User: What surface of the target does this nanobody cover? The target is a DUF4258 domain-containing protein from Spirosomataceae, possibly just one domain of it.

Target: MANRSHFKFSTHALEQMFIREISAEEIMEVIYDPDAIYKEENEHLIYQKVLTRNGADFLYRVFVNPDKIPNLIKTAYRTSKINKYL

Starting nanobody: QVQLQESGGGLVQAGGSLRLSCAASEHTFSIFFMGWFRQAPGKEREFVAAISWSDGTTYYADSVKGRFTISRDNAKRTQYLQMSSLKPEDTAVYYCAALVLSGSGSLRGVIVYWGQGTQVTVSS

Folding the sequences together gives this model.
Amino acid sequence: MANRSHFKFSTHALEQMFIREISAEEIMEVIYDPDAIYKEENEHLIYQKVLTRNGADFLYRVFVNPDKIPNLIKTAYRTSKINKYL
Amino acid sequence: QVQLQESGGGLVQAGGSLRLSCAASEHTFSIFFMGWFRQAPGKEREFVAAISWSDGTTYYADSVKGRFTISRDNAKRTQYLQMSSLKPEDTAVYYCAALVLSGSGSLRGVIVYWGQGTQVTVSS
Repeated sequence: MANRSHFKFSTHALEQMFIREISAEEIMEVIYDPDAIYKEENEHLIYQKVLTRNGADFLYRVFVNPDKIPNLIKTAYRTSKINKYL
Repeated sequence: QVQLQESGGGLVQAGGSLRLSCAASEHTFSIFFMGWFRQAPGKEREFVAAISWSDGTTYYADSVKGRFTISRDNAKRTQYLQMSSLKPEDTAVYYCAALVLSGSGSLRGVIVYWGQGTQVTVSS
């Protein structure tokens, strides 16, 4: 059974996926096989993973509100500044 | 590269309706989402609506909820935006967008193709 039903994209996350060219598949790879997860002060979660895009590595960071059912993906981005978040 | 062919823009009086269409004629790419953004003069391009290609889940900006309906026809690789109760504030160039998996060989990537835009003008 696919686990996509456990997560829902917010409208803002969807907009950012278009603007930043991030797929649902990349986001789900980060969520289901993260390199790290940390908890923000408000108990929201940041899932992160290094993925390769066009031959270069980027750290993908996916922001999740776990208080929603299904869990709400708030936004996502990628950055080449990988060491900043290790 | 996905070729996006928009249609349905035009001039309409406030309270009127228009239906936008956008077809993705390129068949070598997998569509994840299709959607619409709009840009009024002097403003940044803003999200309007999107639809998931696999399951049909829809997403709307708050400013258009209840007035606009997005739909898809997977066989025609076409999305539609039914716009109702139009307001002068809806005046903008509307851009079809497709979030796709593209590329072949050793590198594949997620990209967005944008249409050329279609003008929607709502007169008061």

Expert: It covers a mostly helical patch, running from the target's Phe9 through Leu14, Met17 and Phe18, then along the Glu21–Ser23 loop to a helix rich in glutamate, with Arg53 and Asn54 nearby. All three of the binder's variable loops, the CDRs, take part, as do its framework residues Phe37 and Phe47. Numbering is sequential along each chain and follows no antibody scheme. All structures and binding outcomes here are computational predictions, not measurements. Each variant is compared with its parent, the best design up to that point.

User: What happens with Val110Arg and Val112Leu, both in CDR3?

Expert: This variant scores far below the parent. The binder's Val110 lies along the target's Glu21, Ile22 and Ser23, and its backbone hydrogen-bonds to target Arg53. Val112 meets target Phe18 and makes a backbone hydrogen bond to Glu21. With both side chains enlarged, the binder cannot be placed reliably. Crowding is plausible, but neither swap can be blamed alone.

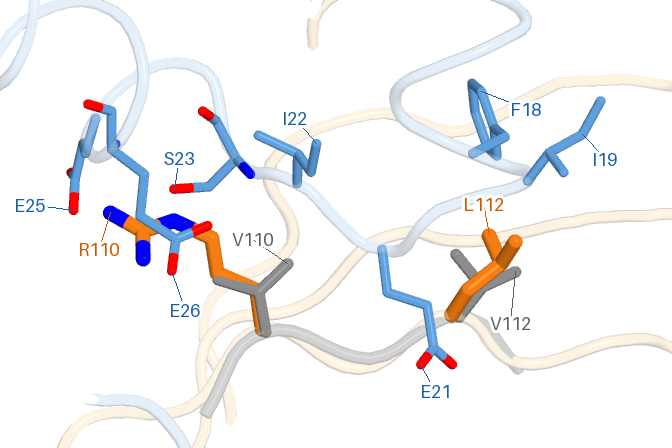
Val110Arg and Val112Leu laid onto the parent's pose near target Phe18 and Glu21–Ser23, with old side chains gray, new ones orange and target residues blue. In every panel, a dashed line is a polar contact in that particular model; only those that persist from model to model count as bonds in the text.

User: And Leu99Met with Val110Leu, also in CDR3?

Expert: The pair is expected to reduce affinity sharply. The binder's Leu99 normally rests against the target's Met17, Phe18 and Glu21, next to the loop that Val110 covers. Both replacements are hydrophobic, yet no dependable complex emerges, which suggests that shape matters at one or both sites.

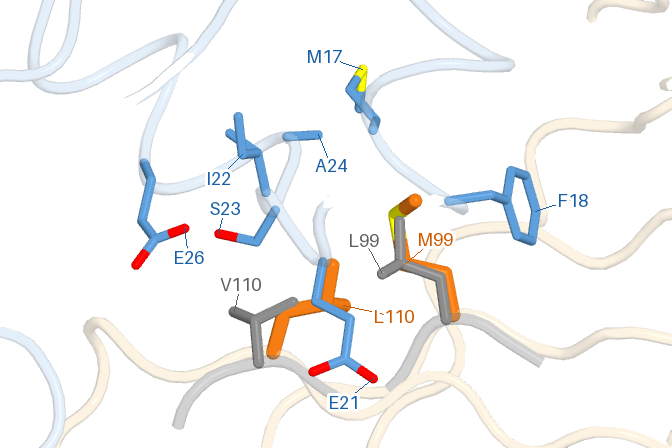
Leu99Met and Val110Leu beside target Met17, Phe18 and Glu21–Ser23.

User: What does Phe33Asn do in CDR1?

Expert: It gives a much poorer predicted binder. The phenylalanine ring covers the target's Leu14, Met17 and Phe18, whereas the asparagine variant has no clear docking position. A short polar amide probably cannot replace a broad ring on this hydrophobic cluster.

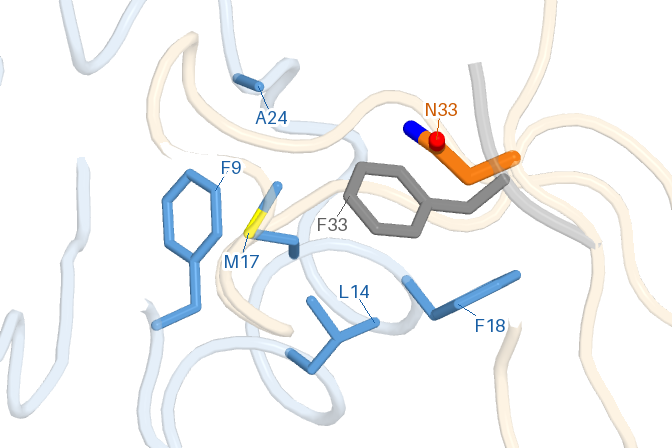
Phe33Asn laid onto the parent's pose, with target Phe9, Leu14, Met17 and Phe18.

User: How about Leu107Asn and Val110His in CDR3?

Expert: Together they score below the parent. The binder's Leu107 leans on target Asn54, which the new asparagine only grazes. His110 hydrogen-bonds to the target's Ser23 and Glu26, but gives up valine's contacts with Glu21, Ile22 and Arg53. The added polar bonds apparently do not cover the losses.

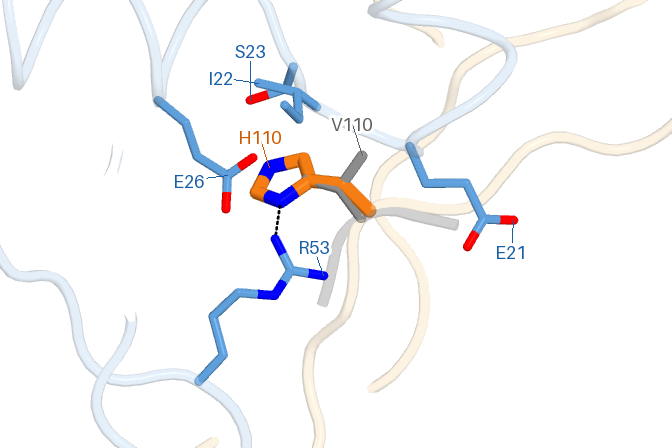
Val110His in the double variant, with target Glu21–Ser23, Glu26 and Arg53.

User: And Val110His by itself?

Expert: Alone, it scores far below the parent. Histidine keeps the backbone bond to target Arg53, hydrogen-bonds to Ser23 and touches Glu26, but again loses Glu21 and Ile22. The ring may be too bulky to settle against that loop. Leu107Asn seems to soften the damage in the paired variant, though the contacts do not show how.

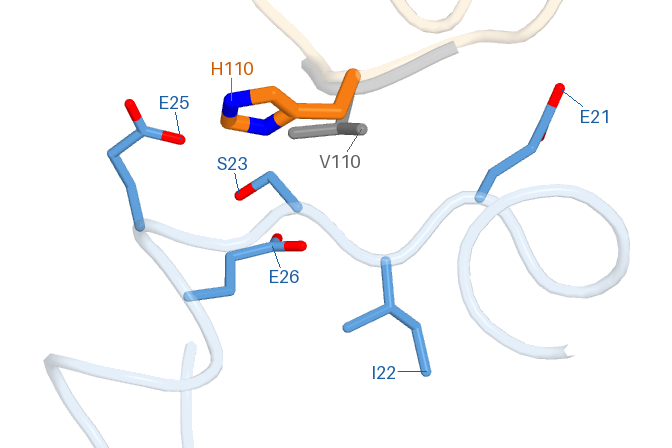
Val110His alone, with target Glu21–Ser23, Glu25 and Glu26.

User: What about Leu99Asn?

Expert: Predicted affinity drops steeply. Leucine's fit against the target's Met17, Phe18 and Glu21 gives way to a complex too uncertain to interpret. Asparagine is similar in size and branching, so the likely cost is burying a polar amide against nonpolar side chains.

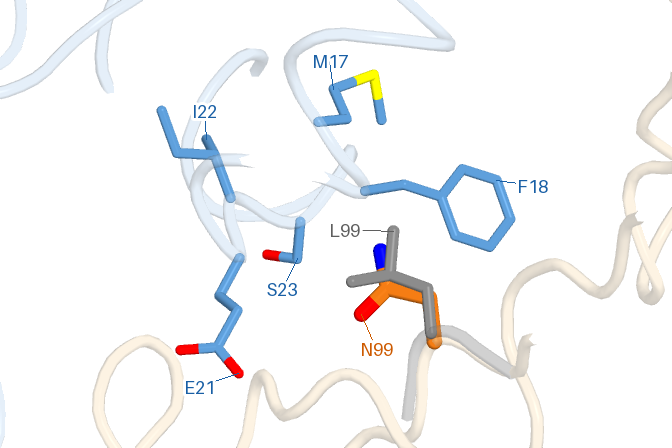
Leu99Asn laid onto the parent's pose, near target Met17, Phe18 and Glu21.

User: How does Ala97Phe fare, at the base of CDR3?

Expert: It is a far poorer predicted binder. Alanine's methyl group already reaches target Phe18, and with a ring in its place the binder finds no convincing position. There is probably too little room for so large a group.

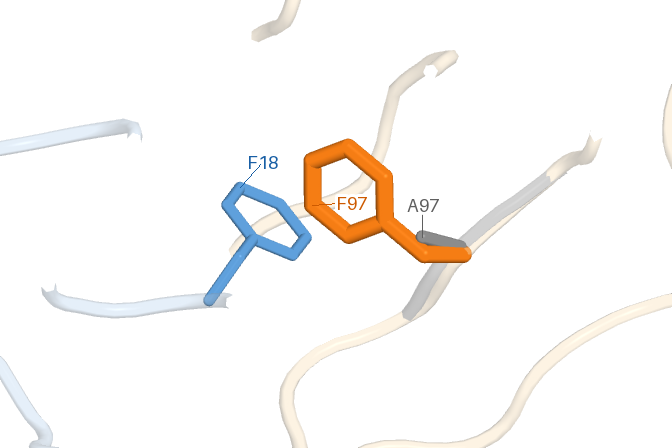
Ala97Phe laid onto the parent's pose, beside target Phe18.

User: What comes of Val110Ala?

Expert: This swap is expected to enhance affinity, and the variant becomes the parent. Alanine retains the contacts with target Glu21, Ile22 and Ser23, along with the backbone bond to Arg53. Elsewhere, the binder's Arg108 gains a salt bridge to target Glu25, while its Phe32 loses touch with that glutamate. A smaller side chain may let CDR3 settle more comfortably on the target.

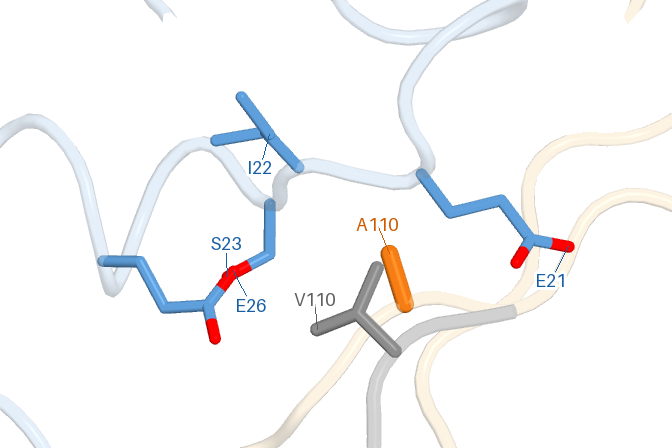
Val110Ala against target Glu21–Ser23 and Glu26.

User: On that parent, what does Leu99Val do?

Expert: It scores far lower. Leucine here contacts the target's Met17 and Phe18, and valine leaves the binding arrangement unresolved. Valine is hydrophobic but shorter, and branches closer to the backbone. Taken with the asparagine result, this suggests that the site needs both leucine's reach and its nonpolar character.

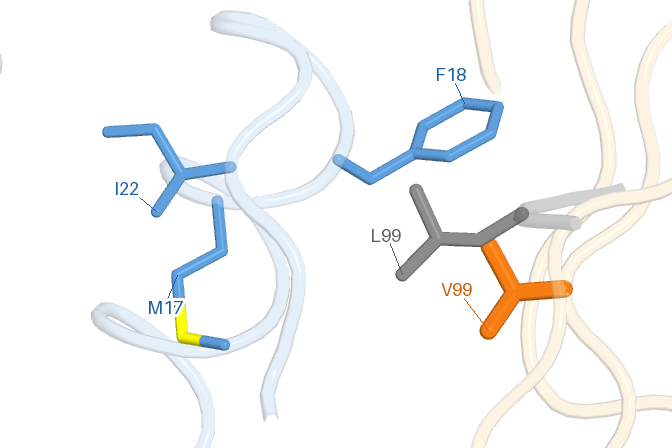
Leu99Val with target Met17, Phe18 and Ile22.

User: And Leu107Lys?

Expert: The result is a poorer predicted binder. In the current parent, Leu107 lies against the target's Glu25, Glu26, Glu29 and Leu51. Lysine might seem suited to those acids, but it makes no lasting contact with the target. Nearby opposite charges do not guarantee a salt bridge, since a flexible lysine can stay in water.

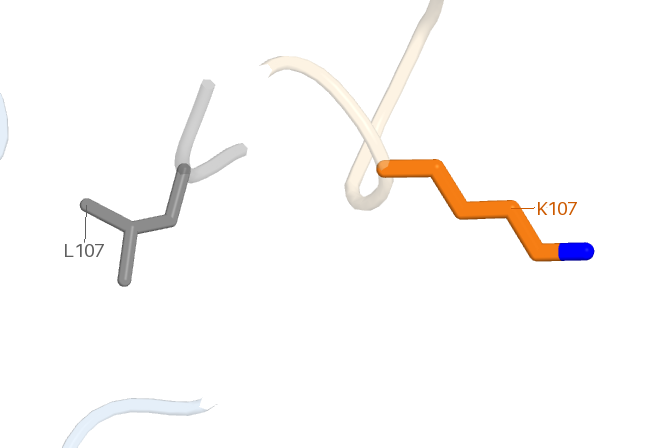
Leu107Lys with the parent laid onto the new pose, and no target residue near enough to draw.

User: What is the effect of Val112Trp?

Expert: It is expected to reduce affinity. Tryptophan keeps valine's contacts with target Phe18 and Glu21 and adds Met17, but the backbone hydrogen bond to Glu21 disappears and the binder docks differently. Making room for the large ring probably costs more than the extra contact returns.

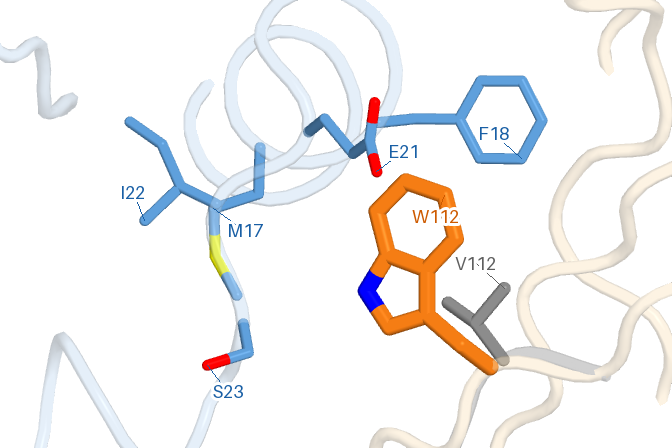
Val112Trp with the parent laid onto the new pose, near target Met17, Phe18 and Glu21.

User: What about Arg108Gly in CDR3?

Expert: That variant scores below the parent. Arginine lies against target Glu25, forms a salt bridge with it, and makes backbone hydrogen bonds to Ser23 and Glu25. Glycine merely brushes Ser23. Besides removing the charge, it may loosen the loop, which would explain why the backbone bonds go too.

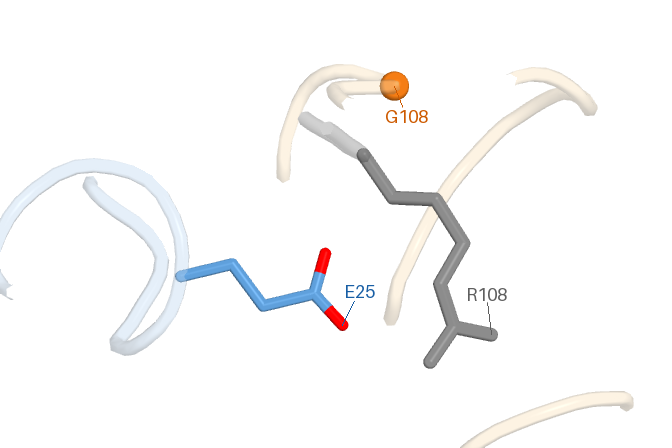
Arg108Gly beside target Glu25.

User: How do Phe32Leu in CDR1 and Ile111Lys in CDR3 do together?

Expert: They score about level with the parent and are not kept. Binder position 32 shifts its contact from target Ala24 to Ser23. Lys111 forms a salt bridge with target Glu21, which isoleucine hardly reaches, but the bridge from binder Arg108 to target Glu25 is lost. The gain and loss may cancel.

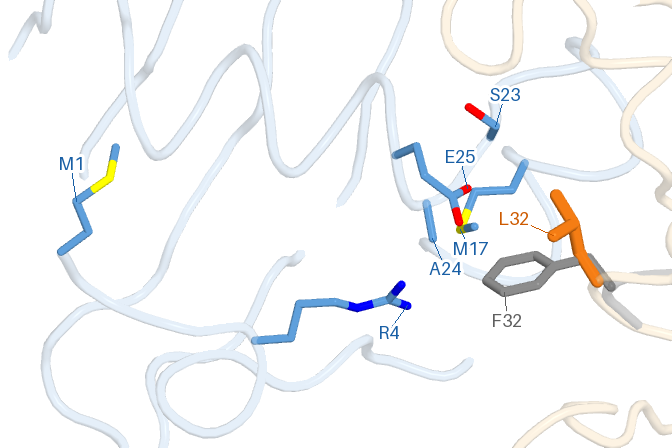
Phe32Leu near target Met17, Ser23, Ala24 and Glu25.

User: And Ala110Asn?

Expert: A large loss of affinity is predicted. Asparagine hydrogen-bonds to the target's Ser23 and Glu26, but forfeits alanine's contacts with Glu21 and Ile22 and its backbone bond to Arg53. As with histidine, a close fit to this loop appears to be worth more than new side-chain hydrogen bonds.

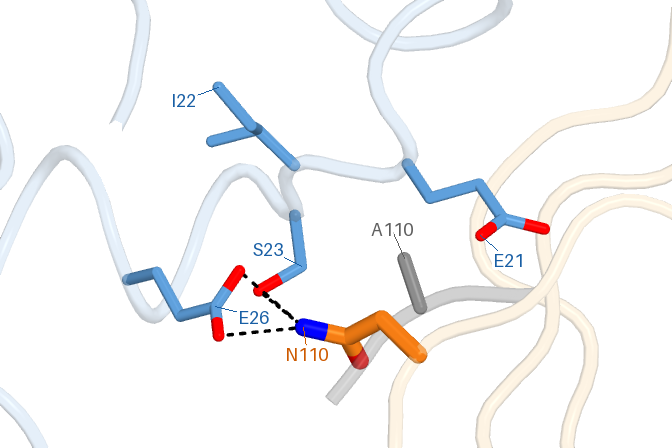
Ala110Asn with target Glu21–Ser23 and Glu26.

User: What about Ser52Asn in CDR2 with Val112Thr?

Expert: This is a better predicted binder, and both swaps pass into the new parent. Neither serine nor asparagine at binder position 52 holds a contact with the target. Threonine has roughly valine's shape, still touches target Phe18 and keeps the backbone bond to Glu21, though it no longer nestles against that residue. Its hydroxyl adds a hydrogen bond to the backbone of Phe18. That bond is a plausible source of the gain, but no variant separates the swaps.

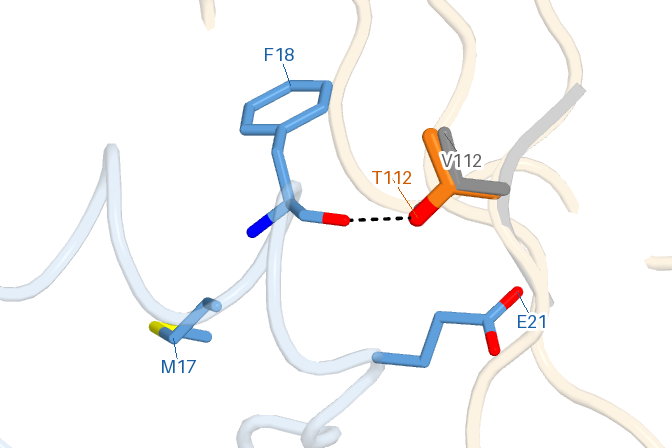
Val112Thr with target Met17, Phe18 and Glu21.

User: What does Phe32Glu do?

Expert: It scores above the parent and is carried forward. Phenylalanine in that parent touches target Ser23. Glutamate contacts both Ser23 and Ala24, and hydrogen-bonds to the backbone of Ala24 and Glu25. These residues begin a helix, where exposed backbone NH groups suit a negative side chain, and this apparently outweighs the nearby like charge of Glu25. The binder's Phe33 also picks up contacts with target Phe9 and Met17.

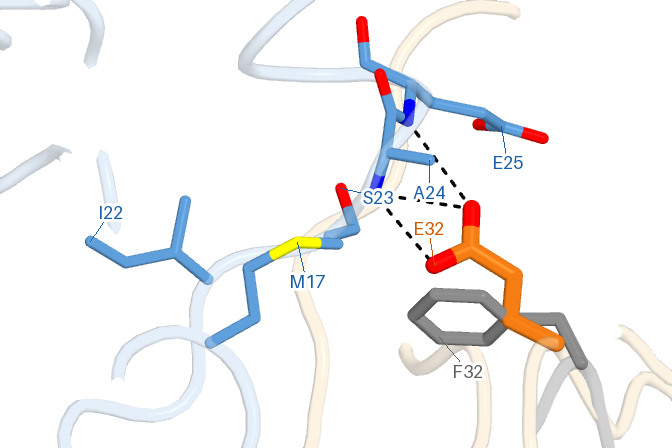
Phe32Glu beside target Ser23, Ala24 and Glu25.

User: How about Ala97Val with Ile111Asn?

Expert: Predicted binding is essentially unchanged, so the parent stays. Valine touches target Phe18 as alanine does. Asn111 only skims target Glu21 and Arg53, much as isoleucine skims Glu21, and the binder's Thr112 gains contact with that glutamate. In this pairing, position 97 accepts a modest increase in size.

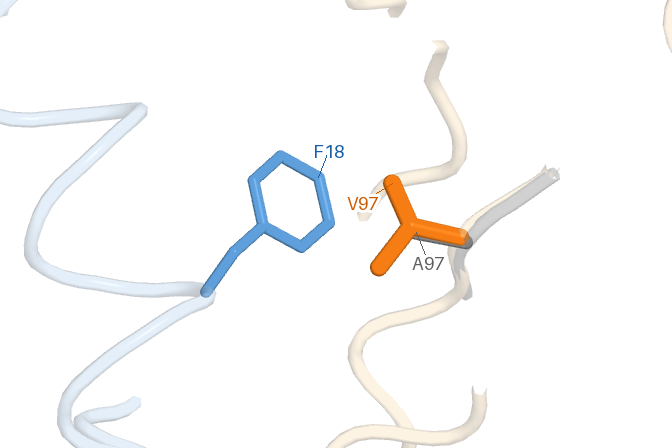
Ala97Val beside target Phe18.

User: And Leu107Ala with Ile111Val?

Expert: The variant scores about the same as the parent and is not adopted. Alanine gives up leucine's contacts with the target's Glu25, Glu26, Glu29 and Leu51, and just grazes Asn54. Val111 stays at the fringe of target Glu21, while the binder's Phe33 gains contact with target Ala24. Leucine's packing therefore looks dispensable here, so its loss may not fully explain the lysine result.

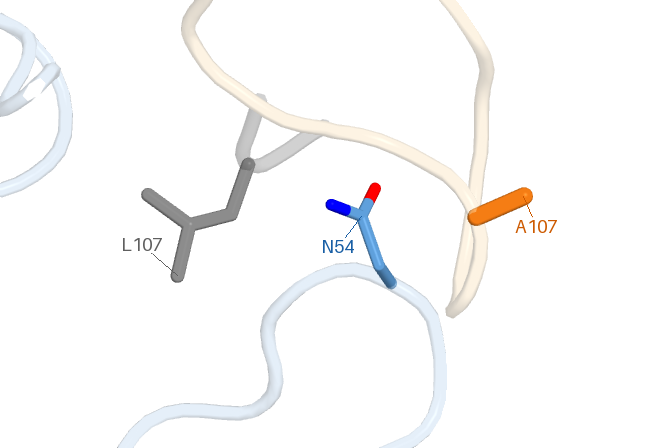
Leu107Ala with the parent laid onto the new pose, near target Asn54.

User: Which design comes out best overall?

Expert: The one carrying Phe32Glu, Ser52Asn, Val110Ala and Val112Thr. It scores far above the starting nanobody, and its interface is predicted with confidence.

Final nanobody: QVQLQESGGGLVQAGGSLRLSCAASEHTFSIEFMGWFRQAPGKEREFVAAINWSDGTTYYADSVKGRFTISRDNAKRTQYLQMSSLKPEDTAVYYCAALVLSGSGSLRGAITYWGQGTQVTVSS

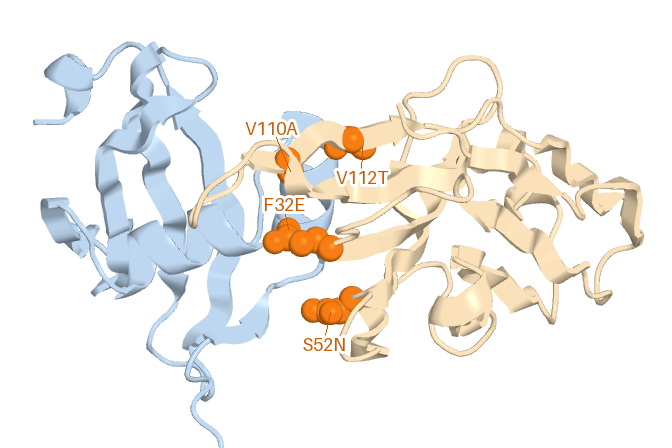
The whole final complex, with the target pale blue, the binder pale orange and the side chains that differ from the start as orange spheres.

User: What does this target want from a binder?

Expert: The predictions favor a well-fitted hydrophobic cover over the target's Leu14, Met17 and Phe18. On the binder, that means an aromatic ring at 33, leucine at 99 and a small residue at 97. Its Phe37, Phe47, Ala50 and Tyr59 complete the cover, though no swap tests them.

Around that core, they favor hydrogen bonds involving the backbone. Glutamate at binder position 32 caps the target helix at Ala24 and Glu25. Threonine at 112, seen only alongside Asn52, reaches the backbone of target Phe18. Alanine at 110 fits close to target Ser23 while bonding to Arg53, and arginine at 108 engages target Ser23 and Glu25. Binder positions 107 and 111 look more forgiving, at least in paired swaps.

They disfavor asparagine at binder positions 33 and 99, a shorter side chain at 99, large rings at 97 and 112, lysine at 107 and glycine at 108. At 110 they disfavor larger side chains, even those that add hydrogen bonds.